Client: What is the target, and where is the site?

Consultant: It is an RnfH family protein from Gammaproteobacteria. The site combines a helical surface with neighbouring loops that carry acidic and hydrophobic side chains. All structures and binding effects here are model predictions, not experimental findings.

Client: The target sequence is: MERTQQVWVAFAVPEQQFLISVPFEEGMTAAQAVQASGLSNQVDLPEPLQLGIFGVKVETDAVVHAGDRVEVFT

The starting antibody Fv, numbered sequentially along each chain, is: VH: EVKLVESGGGLVQPGGSLTLSCATSGFTFSIYWMYWVRQTPEKRLEWVAYITPYKGKSYYSDAVKGRFTISRDNAKNTLFLQMSRLKSEDTAVYYCARMTNNALAYWGQGTSVTVSS VL: DVVMTQTPLSLPVSLGDQASISCRSSQSIVDSNGDTLLHWYLQKPGQSPKLLIYKVSNRASGVPDRFSGSGSGTDFTLKISRVEAEDLGVYFCSQTNNDFQVTFGGGTKLEIK

Computed backbone of the complex, before any changes:
């Protein structure tokens, strides 16, 4: 039995919410999850880029784990 | 503010090589899909290549496959286009562009490439 | 390949007139999210193209509300309610396909008289 594990990427503005799954890869960083999601193609993201995992701020090079939800903070 | 500045254009003979650079600022370059687009002397706009932020996958129009290489240096916020075996039909103004909202939302000023003997 | 056909090639107008530019795609340009990936650009003389309208009807930042986009299926229209001198230039439509390739229409030159 093969299971593809996922990481979620989330971003919300008042009139639009995004929640995108990407395949998990061992060693994936929070920034790489955002890159893999294609979120940047769909909406202008805040600058500077600030990321969290389950609501807790992390560095862009923080390693994620399967099932994590990476958030782009406003 | 988002800023894109192309450089490296010039006059080159057929069969020659040239490398274009696009210096960027005002956004987190490493997470964006980046494009080269050219405008011919007849004023037609043509996409040339794009590169993904994740794993740096490169894609090319049929007109340039095998001759051009797009690359990025995320540490230096710079996009590149290496052009080889240049032909007269490659004569154009070359623009660097950032994709947002599935559109080419930000463009540089362009750099001119002329392939002539 | 998705071919984008613009009409007219040249559109002479007087200042204050309404202008209308048509763009037709050779096939559907709707993505998996249901968005229609039809965009409009303006290239003023001596300048690079600038995004004007994205996804049919959304004005890019700083674009005056006299610009409006509409259409469905394969037929799309850009309208300018009252043309101003700063609106002169070449208008291009484009599409983005599922492989993120972009093709452009041939352009419509908006010019005085």
């Amino acid at each position: 039995m093969e299971r593809t594990q996922q990481v979620w990427v989330a971003f919300a503005v008042p009139e639009q919410q995004f929640l995108i799954s990407v395949p998990f890869e061992e060693g994936m960083t929070a920034a790489q999850a955002v890159q893999a999601s294609g979120l940047s193609n769909q909406v202008d993201l805040p600058e500077p880029l600030q990321l969290g995992i389950f609501g807790v701020k992390v560095e862009t090079d923080a390693v994620v784990h399967a099932g994590d939800r990476v958030e782009v903070f406003t | 503010e988002v800023k894109l500045v192309e450089s490296g254009g010039g006059l080159v003979q057929p069969g020659g090589s040239l490398t274009l650079s696009c210096a960027t600022s005002g956004f987190t370059f490493s997470i964006y899909w980046m494009y080269w687009v050219r405008q011919t002397p007849e004023k037609r706009l043509e996409w040339v290549a794009y590169i993904t932020p994740y794993k740096g996958k490169s894609y090319y129009s049929d007109a340039v496959k095998g001759r051009f290489t797009i690359s990025r240096d995320n540490a230096k916020n710079t996009l590149f286009l290496q052009m080889s075996r240049l032909k007269s039909e490659d004569t154009a103004v070359y623009y660097c562009a950032r994709m947002t909202n599935n559109a080419l939302a930000y463009w540089g000023q362009g750099t001119s490439v002329t392939v002539s003997s | 390949d998705v071919v984008m056909t613009q009409t007219p090639l040249s559109l002479p107008v007087s200042l204050g007139d309404q202008a209308s530019i048509s763009c037709r795609s050779s096939q559907s340009i709707v993505d998996s999210n249901g968005d229609t990936l039809l965009h409009w650009y303006l290239q003023k003389p001596g300048q690079s193209p600038k995004l004007l309208i994205y996804k049919v009807s959304n004005r890019a930042s700083g674009v005056p509300d006299r610009f409006s986009g509409s259409g469905s299926g394969t037929d799309f229209t850009l309208k300018i309610s009252r043309v101003e001198a700063e609106d002169l230039g070449v208008y291009f439509c484009s599409q983005t396909n599922n492989d993120f390739q972009v093709t452009f229409g041939g352009g419509t030159k908006l010019e005085i008289k």

Heavy-chain Thr28 hydrogen-bonds to target Glu47 through both backbone and side chain, and rests against Leu49. Would T28S be a step backward?

Consultant: No, the prediction is more like standing still. Serine keeps those contacts, so threonine's methyl group seems dispensable. The working design, meaning the best so far, stays unchanged.

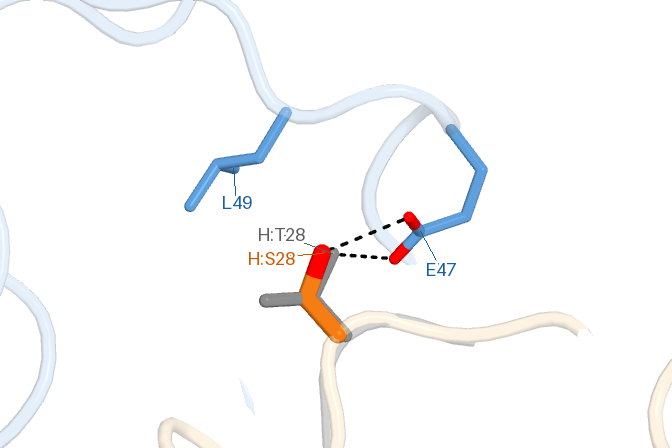
Heavy-chain T28S beside target Glu47 and Leu49, with the old side chain gray, the new one orange and target residues blue. Only one of the repeated predictions is pictured each time, with dashes for its possible hydrogen bonds; the text follows the consensus of the predictions, so the two can differ.

Client: Heavy-chain Tyr54 hydrogen-bonds to target Glu25 and lies against Met28, Gln32, Gln35 and Ala36. Is Y54N bad news for binding?

Consultant: Yes, very bad news in the predictions, and Tyr54 stays. The variant has no reliable docking position. Asparagine is probably too short and polar to replace a ring covering so much surface.

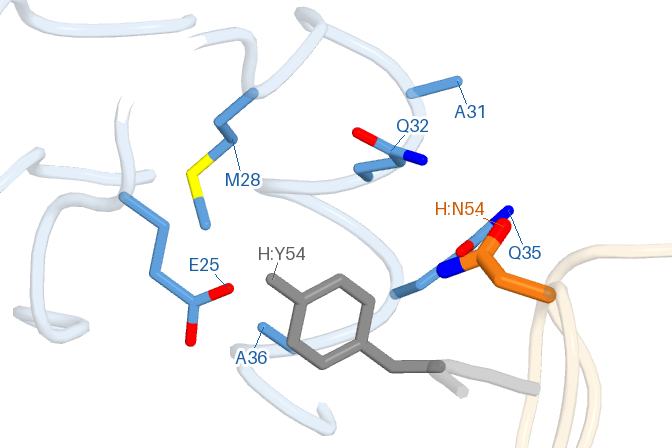
Heavy-chain Y54N, laid onto the earlier pose, near target Glu25, Met28, Gln32, Gln35 and Ala36.

Client: Heavy-chain Ile31 nestles against target Gln35, Ser40 and Leu49, and its backbone hydrogen-bonds to Ser40. Hypothetically, would I31G make binding worse or better?

Consultant: Much worse, by prediction, so it is dropped. No trustworthy arrangement of the complex emerges. Glycine removes the hydrophobic side chain and may also loosen the loop.

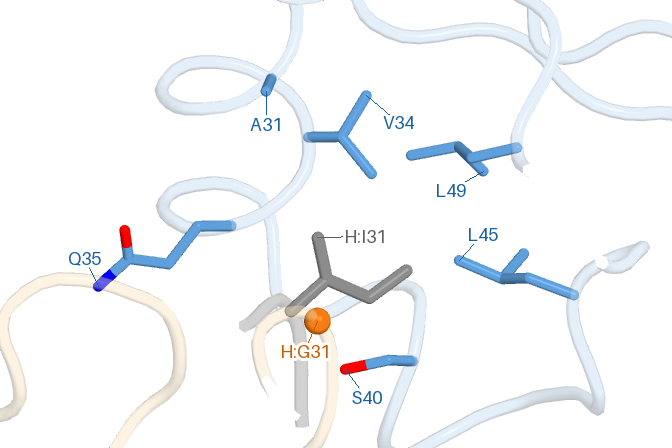
Heavy-chain I31G near target Gln35, Ser40, Leu45 and Leu49.

Client: Heavy-chain Asn102 makes a backbone-to-backbone hydrogen bond with target Asn41. Does N102G weaken binding?

Consultant: No, predicted binding looks unaffected. Glycine keeps that bond, which needs no side chain, and heavy-chain Asn101 gains one to the target's Val43 backbone. The working design retains Asn102.

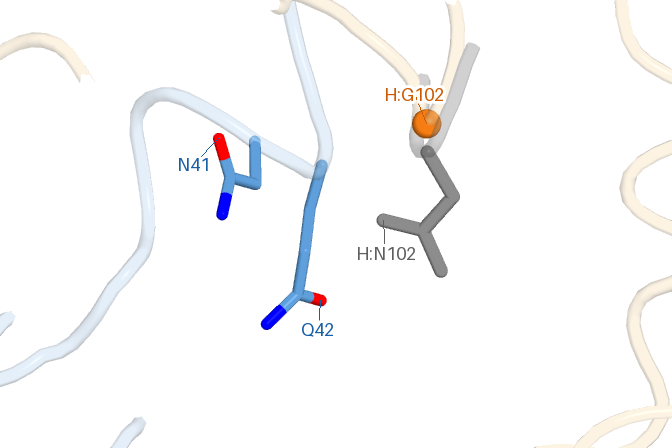
Heavy-chain N102G beside target Asn41 and Gln42.

Client: Back at heavy-chain Ile31, with its contacts to target Gln35, Ser40 and Leu49, does I31L improve affinity?

Consultant: No, predicted affinity drops, and isoleucine stays. Leucine keeps the Ser40 bond and the Leu49 contact but no longer presses against Gln35 or Ser40, while heavy-chain Thr28 loses Leu49. The two side chains are equal in size, so the position of the branch probably matters.

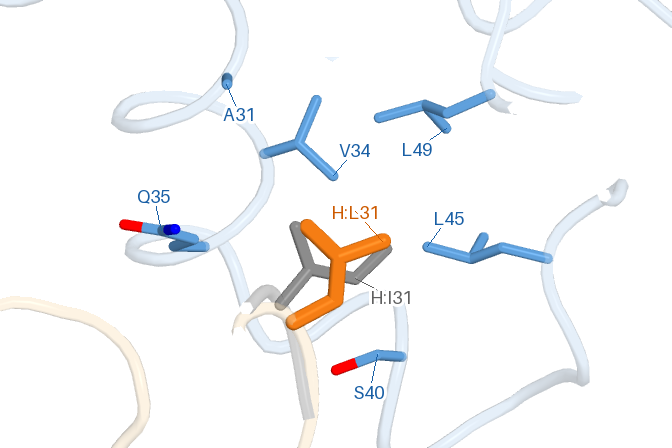
Heavy-chain I31L near target Gln35, Ser40, Leu45 and Leu49.

Client: Heavy-chain Met99 leans on target Asn41. Would M99H hurt how the binder sticks?

Consultant: No, it is predicted to help, and it enters the working design. Histidine keeps the contact and adds a hydrogen bond to Asn41. Heavy-chain Thr100 trades its packing on target Asp44 for hydrogen bonds to the backbone of Ser40, Val43 and Asp44. A polar ring likely suits the Asn41 amide and helps seat the loop.

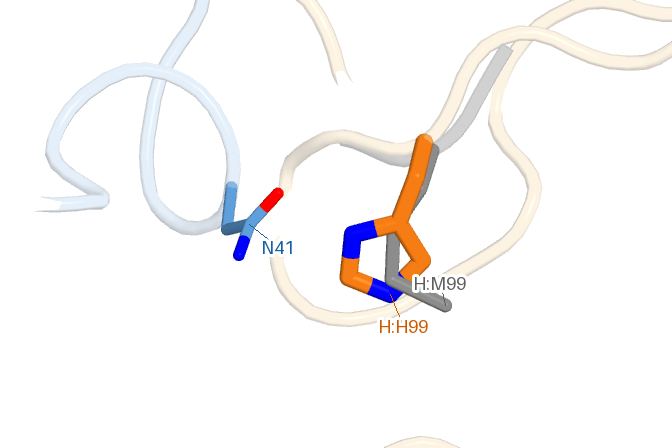
Heavy-chain M99H beside target Asn41.

Client: Heavy-chain Asn101 bonds to target Asn41, backbone to backbone. Would N101L be a step backward?

Consultant: No, a predicted step forward, and it is carried on. The backbone bond persists, and heavy-chain Tyr106 now nestles against target Asp44. Leucine makes no clear new contact itself, so any benefit through the loop's shape is conjecture.

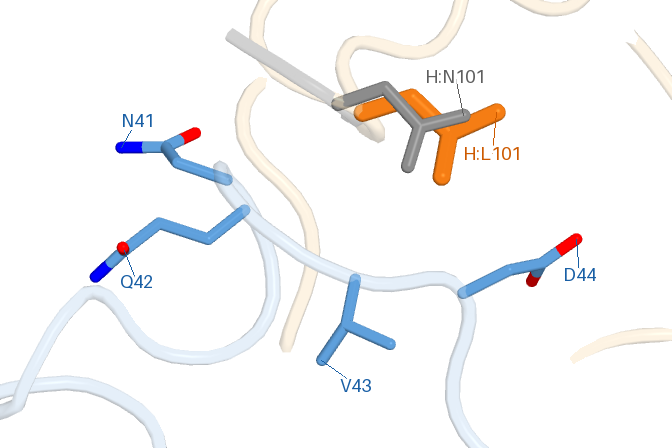
Heavy-chain N101L near target Asn41, Gln42, Val43 and Asp44.

Client: Heavy-chain Thr100 hydrogen-bonds to the target backbone at Ser40, Val43 and Asp44. Is T100R bad news?

Consultant: Yes, the predicted loss is large, and Thr100 stays. Arginine forms a salt bridge with Asp44, but the bonds to the backbone disappear. Heavy-chain Tyr106 also loses Asp44, and heavy-chain Tyr32 loses a bond to the target's Leu45 backbone. Complementary charge apparently cannot make up for displacing a small, well-placed hydroxyl.

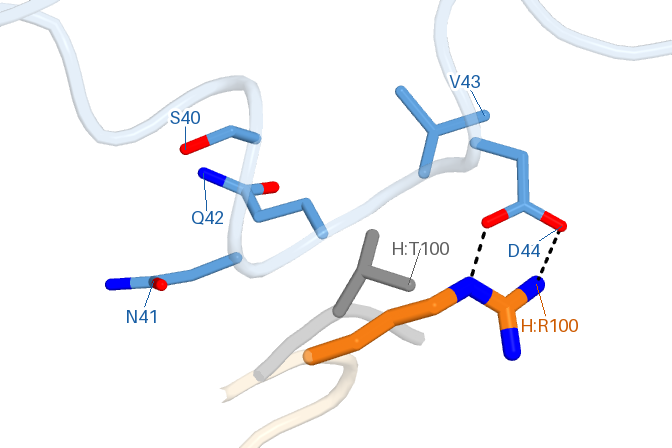
Heavy-chain T100R near target Ser40, Asn41, Val43 and Asp44.

Client: Heavy-chain His99 touches and hydrogen-bonds to target Asn41. Would the reversal H99M make binding worse or better?

Consultant: Worse, the predictions say, so His99 remains. Methionine touches Asn41 without a hydrogen bond. Heavy-chain Thr100 loses its bonds to target Ser40 and Val43, and heavy-chain Tyr32 its bond to Leu45, suggesting that histidine supports a wider network.

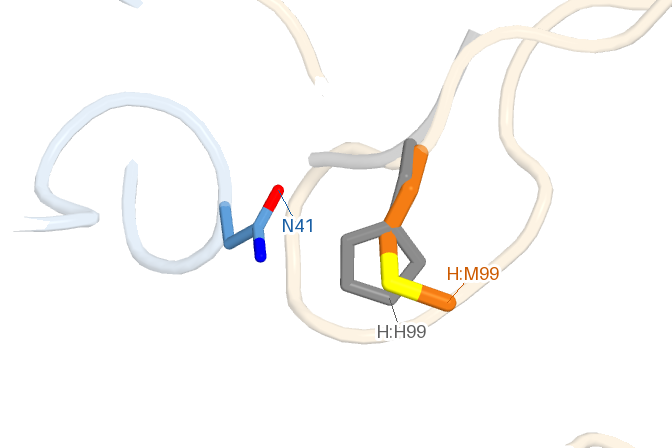
Heavy-chain H99M beside target Asn41.

Client: Heavy-chain Tyr32 sits against target Ser40 and hydrogen-bonds to the Leu45 backbone. Does Y32M weaken binding?

Consultant: Yes, in the model it does, and it is not kept. The binder shifts, methionine meets target Ala36 instead, and heavy-chain Thr100 loses its bond to Asp44. Tyrosine's ring and hydroxyl probably help hold the binder in register.

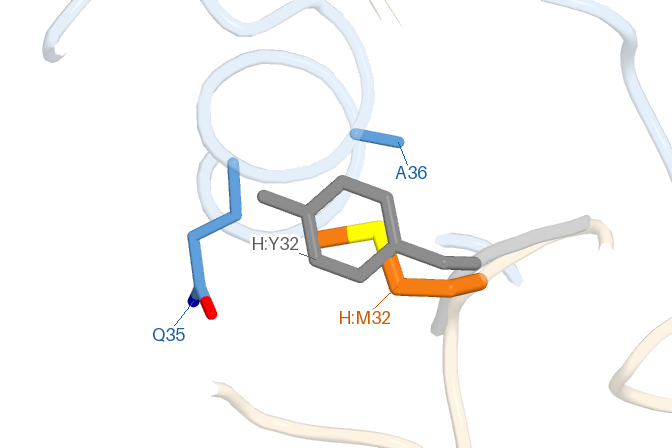
Heavy-chain Y32M near target Gln35 and Ala36, with the old binder laid onto the new pose.

Client: Light-chain Phe100 only grazes target Asn41. Does F100L improve affinity?

Consultant: Yes, predicted affinity improves, and the edit joins the working design. Leucine is just as marginally in touch with Asn41, so the contacts do not explain the gain.

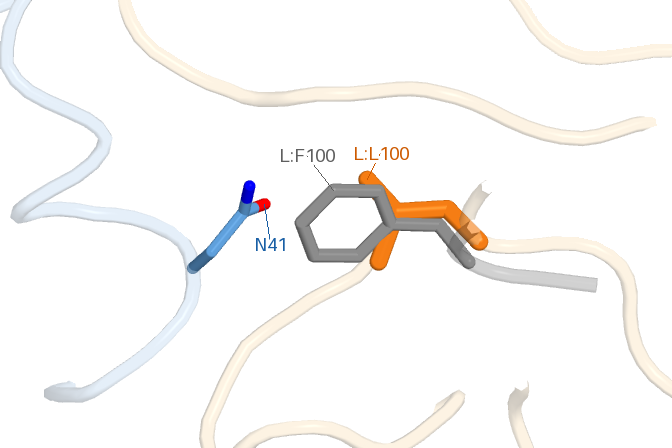
Light-chain F100L near target Asn41.

Client: Heavy-chain Leu101 holds target Asn41 through a bond between their backbones. Would L101S hurt how the binder sticks?

Consultant: Yes, it is predicted to hurt, so leucine stays. The backbone bond survives, and heavy-chain Ile31 even gains contact with target Leu45. The contacts offer no clear cause, though both serine and the original asparagine are polar and fare worse than leucine.

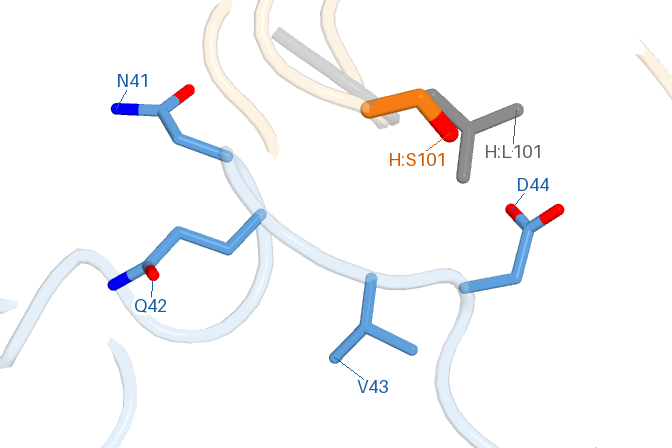
Heavy-chain L101S near target Asn41, Gln42, Val43 and Asp44.

Client: Heavy-chain Tyr54 bonds to target Glu25 and covers Met28, Gln32, Gln35 and Ala36. Would Y54I be a step backward?

Consultant: Yes, predicted binding worsens sharply, and the edit is discarded. The binder docks differently, with isoleucine against target Glu25, Gly27 and Met28 and its backbone bonded to Glu25. Its contacts with the helix are gone, so hydrophobicity alone seems insufficient.

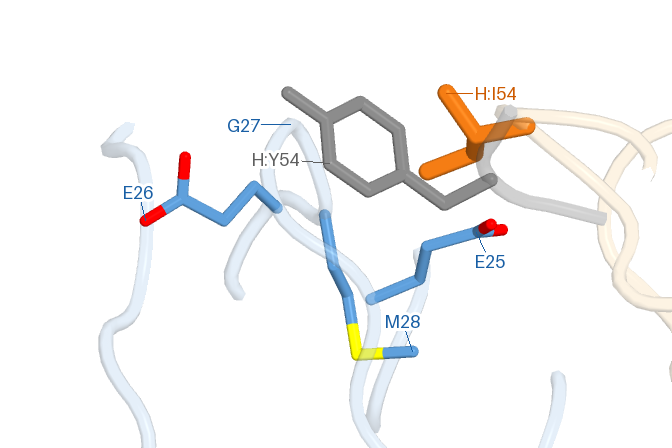
Heavy-chain Y54I near target Glu25, Gly27 and Met28, with the old binder laid onto the new pose.

Client: Returning to heavy-chain Leu101 and its backbone bond with target Asn41, is L101M bad news?

Consultant: No, neither good nor bad in the predictions, and the working design keeps leucine. The bond remains, although heavy-chain Tyr54 loses touch with target Met28. Set beside serine and asparagine, this suggests a preference for a sizeable nonpolar side chain, whatever its exact shape.

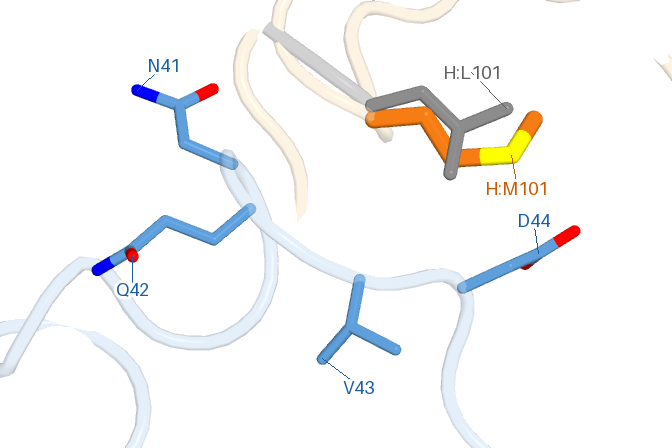
Heavy-chain L101M near target Asn41, Gln42, Val43 and Asp44.

Client: Heavy-chain Thr100 bonds to the backbone of target Ser40, Val43 and Asp44, and now also rests on Asp44. Would T100Y make binding worse or better?

Consultant: Far worse, as modelled, so threonine remains. Tyrosine lies against Val43 and Asp44 without those bonds. Heavy-chain Leu101 gains contacts, but heavy-chain Asn102 loses its bond to target Asn41, and heavy-chain Tyr32 its bond to Leu45. Like arginine, tyrosine is probably too bulky here.

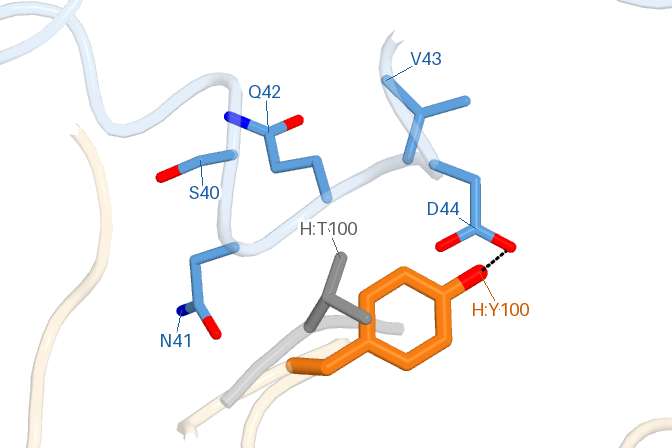
Heavy-chain T100Y near target Ser40, Asn41, Val43 and Asp44.

Client: Heavy-chain His99 still touches and bonds to target Asn41. With light-chain Leu100 now in place, does H99M weaken binding?

Consultant: Yes, it is again predicted to, and His99 stays. Methionine merely brushes target Ser40 and Asn41. Heavy-chain Thr100 loses its bond to Ser40, and heavy-chain Tyr32 its bond to Leu45. Histidine's polar ring seems to matter with either light chain.

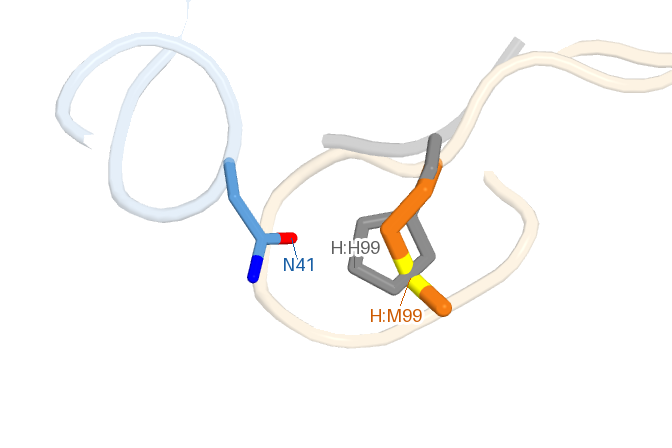
Heavy-chain H99M beside target Asn41.

Client: Heavy-chain Tyr54 spans target Met28, Gln32, Gln35 and Ala36 while bonding to Glu25. Does Y54S improve affinity?

Consultant: No, predicted affinity drops steeply, and tyrosine is retained. Serine manages only a hydrogen bond to Gln35. Heavy-chain Lys55 loses its salt bridge with Glu25, and heavy-chain Ser30 its bond to Gln35. As with asparagine and isoleucine, the missing ring is the likely cause.

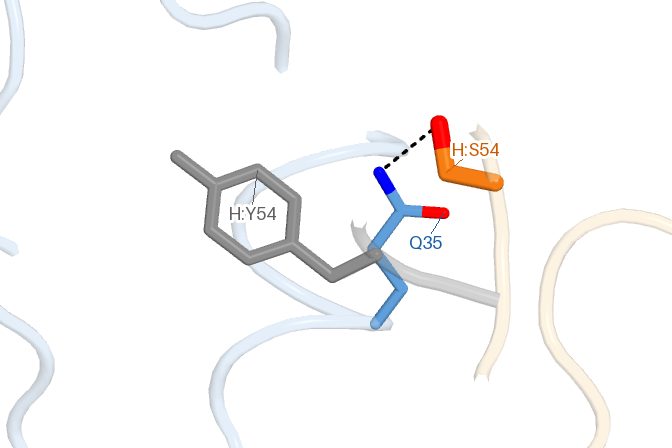
Heavy-chain Y54S beside target Gln35, with the old binder laid onto the new pose.

Client: Which design is best overall?

Consultant: The one carrying heavy-chain M99H+N101L and light-chain F100L. Its predicted binding is far better than the starting design's, and its interface is modelled with confidence.

Its sequence is: VH: EVKLVESGGGLVQPGGSLTLSCATSGFTFSIYWMYWVRQTPEKRLEWVAYITPYKGKSYYSDAVKGRFTISRDNAKNTLFLQMSRLKSEDTAVYYCARHTLNALAYWGQGTSVTVSS VL: DVVMTQTPLSLPVSLGDQASISCRSSQSIVDSNGDTLLHWYLQKPGQSPKLLIYKVSNRASGVPDRFSGSGSGTDFTLKISRVEAEDLGVYFCSQTNNDLQVTFGGGTKLEIK

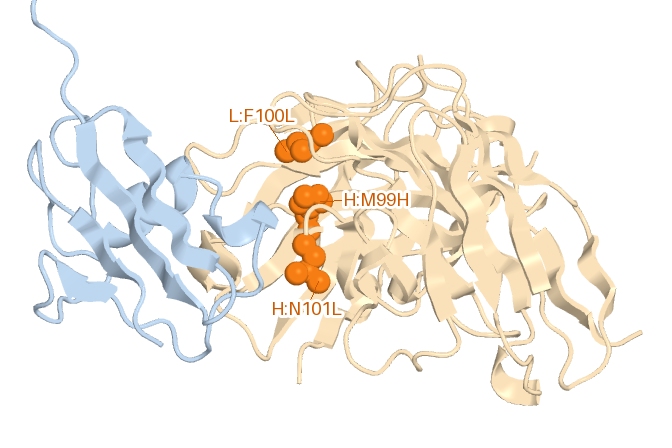
The final complex, with the target pale blue, the binder pale orange and side chains that differ from the start as orange spheres.

Client: What does this target want from a binder?

Consultant: The predictions favor a heavy-chain grip built on shape and hydrogen bonds. Heavy-chain position 54 wants tyrosine, reaching target Glu25 across the patch from Met28 to Ala36. Heavy-chain 31 wants isoleucine between target Gln35 and Leu49, and heavy-chain 32 wants tyrosine reaching the Leu45 backbone.

Along the target stretch from Ser40 to Asp44, they favor heavy-chain histidine at 99 for Asn41, a small hydroxyl-bearing threonine at 100 for the backbone, and leucine or methionine at 101. Light-chain 100 prefers leucine to phenylalanine, for unclear reasons. Heavy-chain Lys55 and Arg98 pair with target Glu25 and Asp44, though no variant tests them. Heavy-chain 28 tolerates serine, and 102 glycine.

In the heavy chain, the predictions argue against losing either tyrosine at 32 or 54, shrinking or rebranching Ile31, returning to methionine at 99, placing small polar residues at 101, or crowding position 100, even to gain a salt bridge.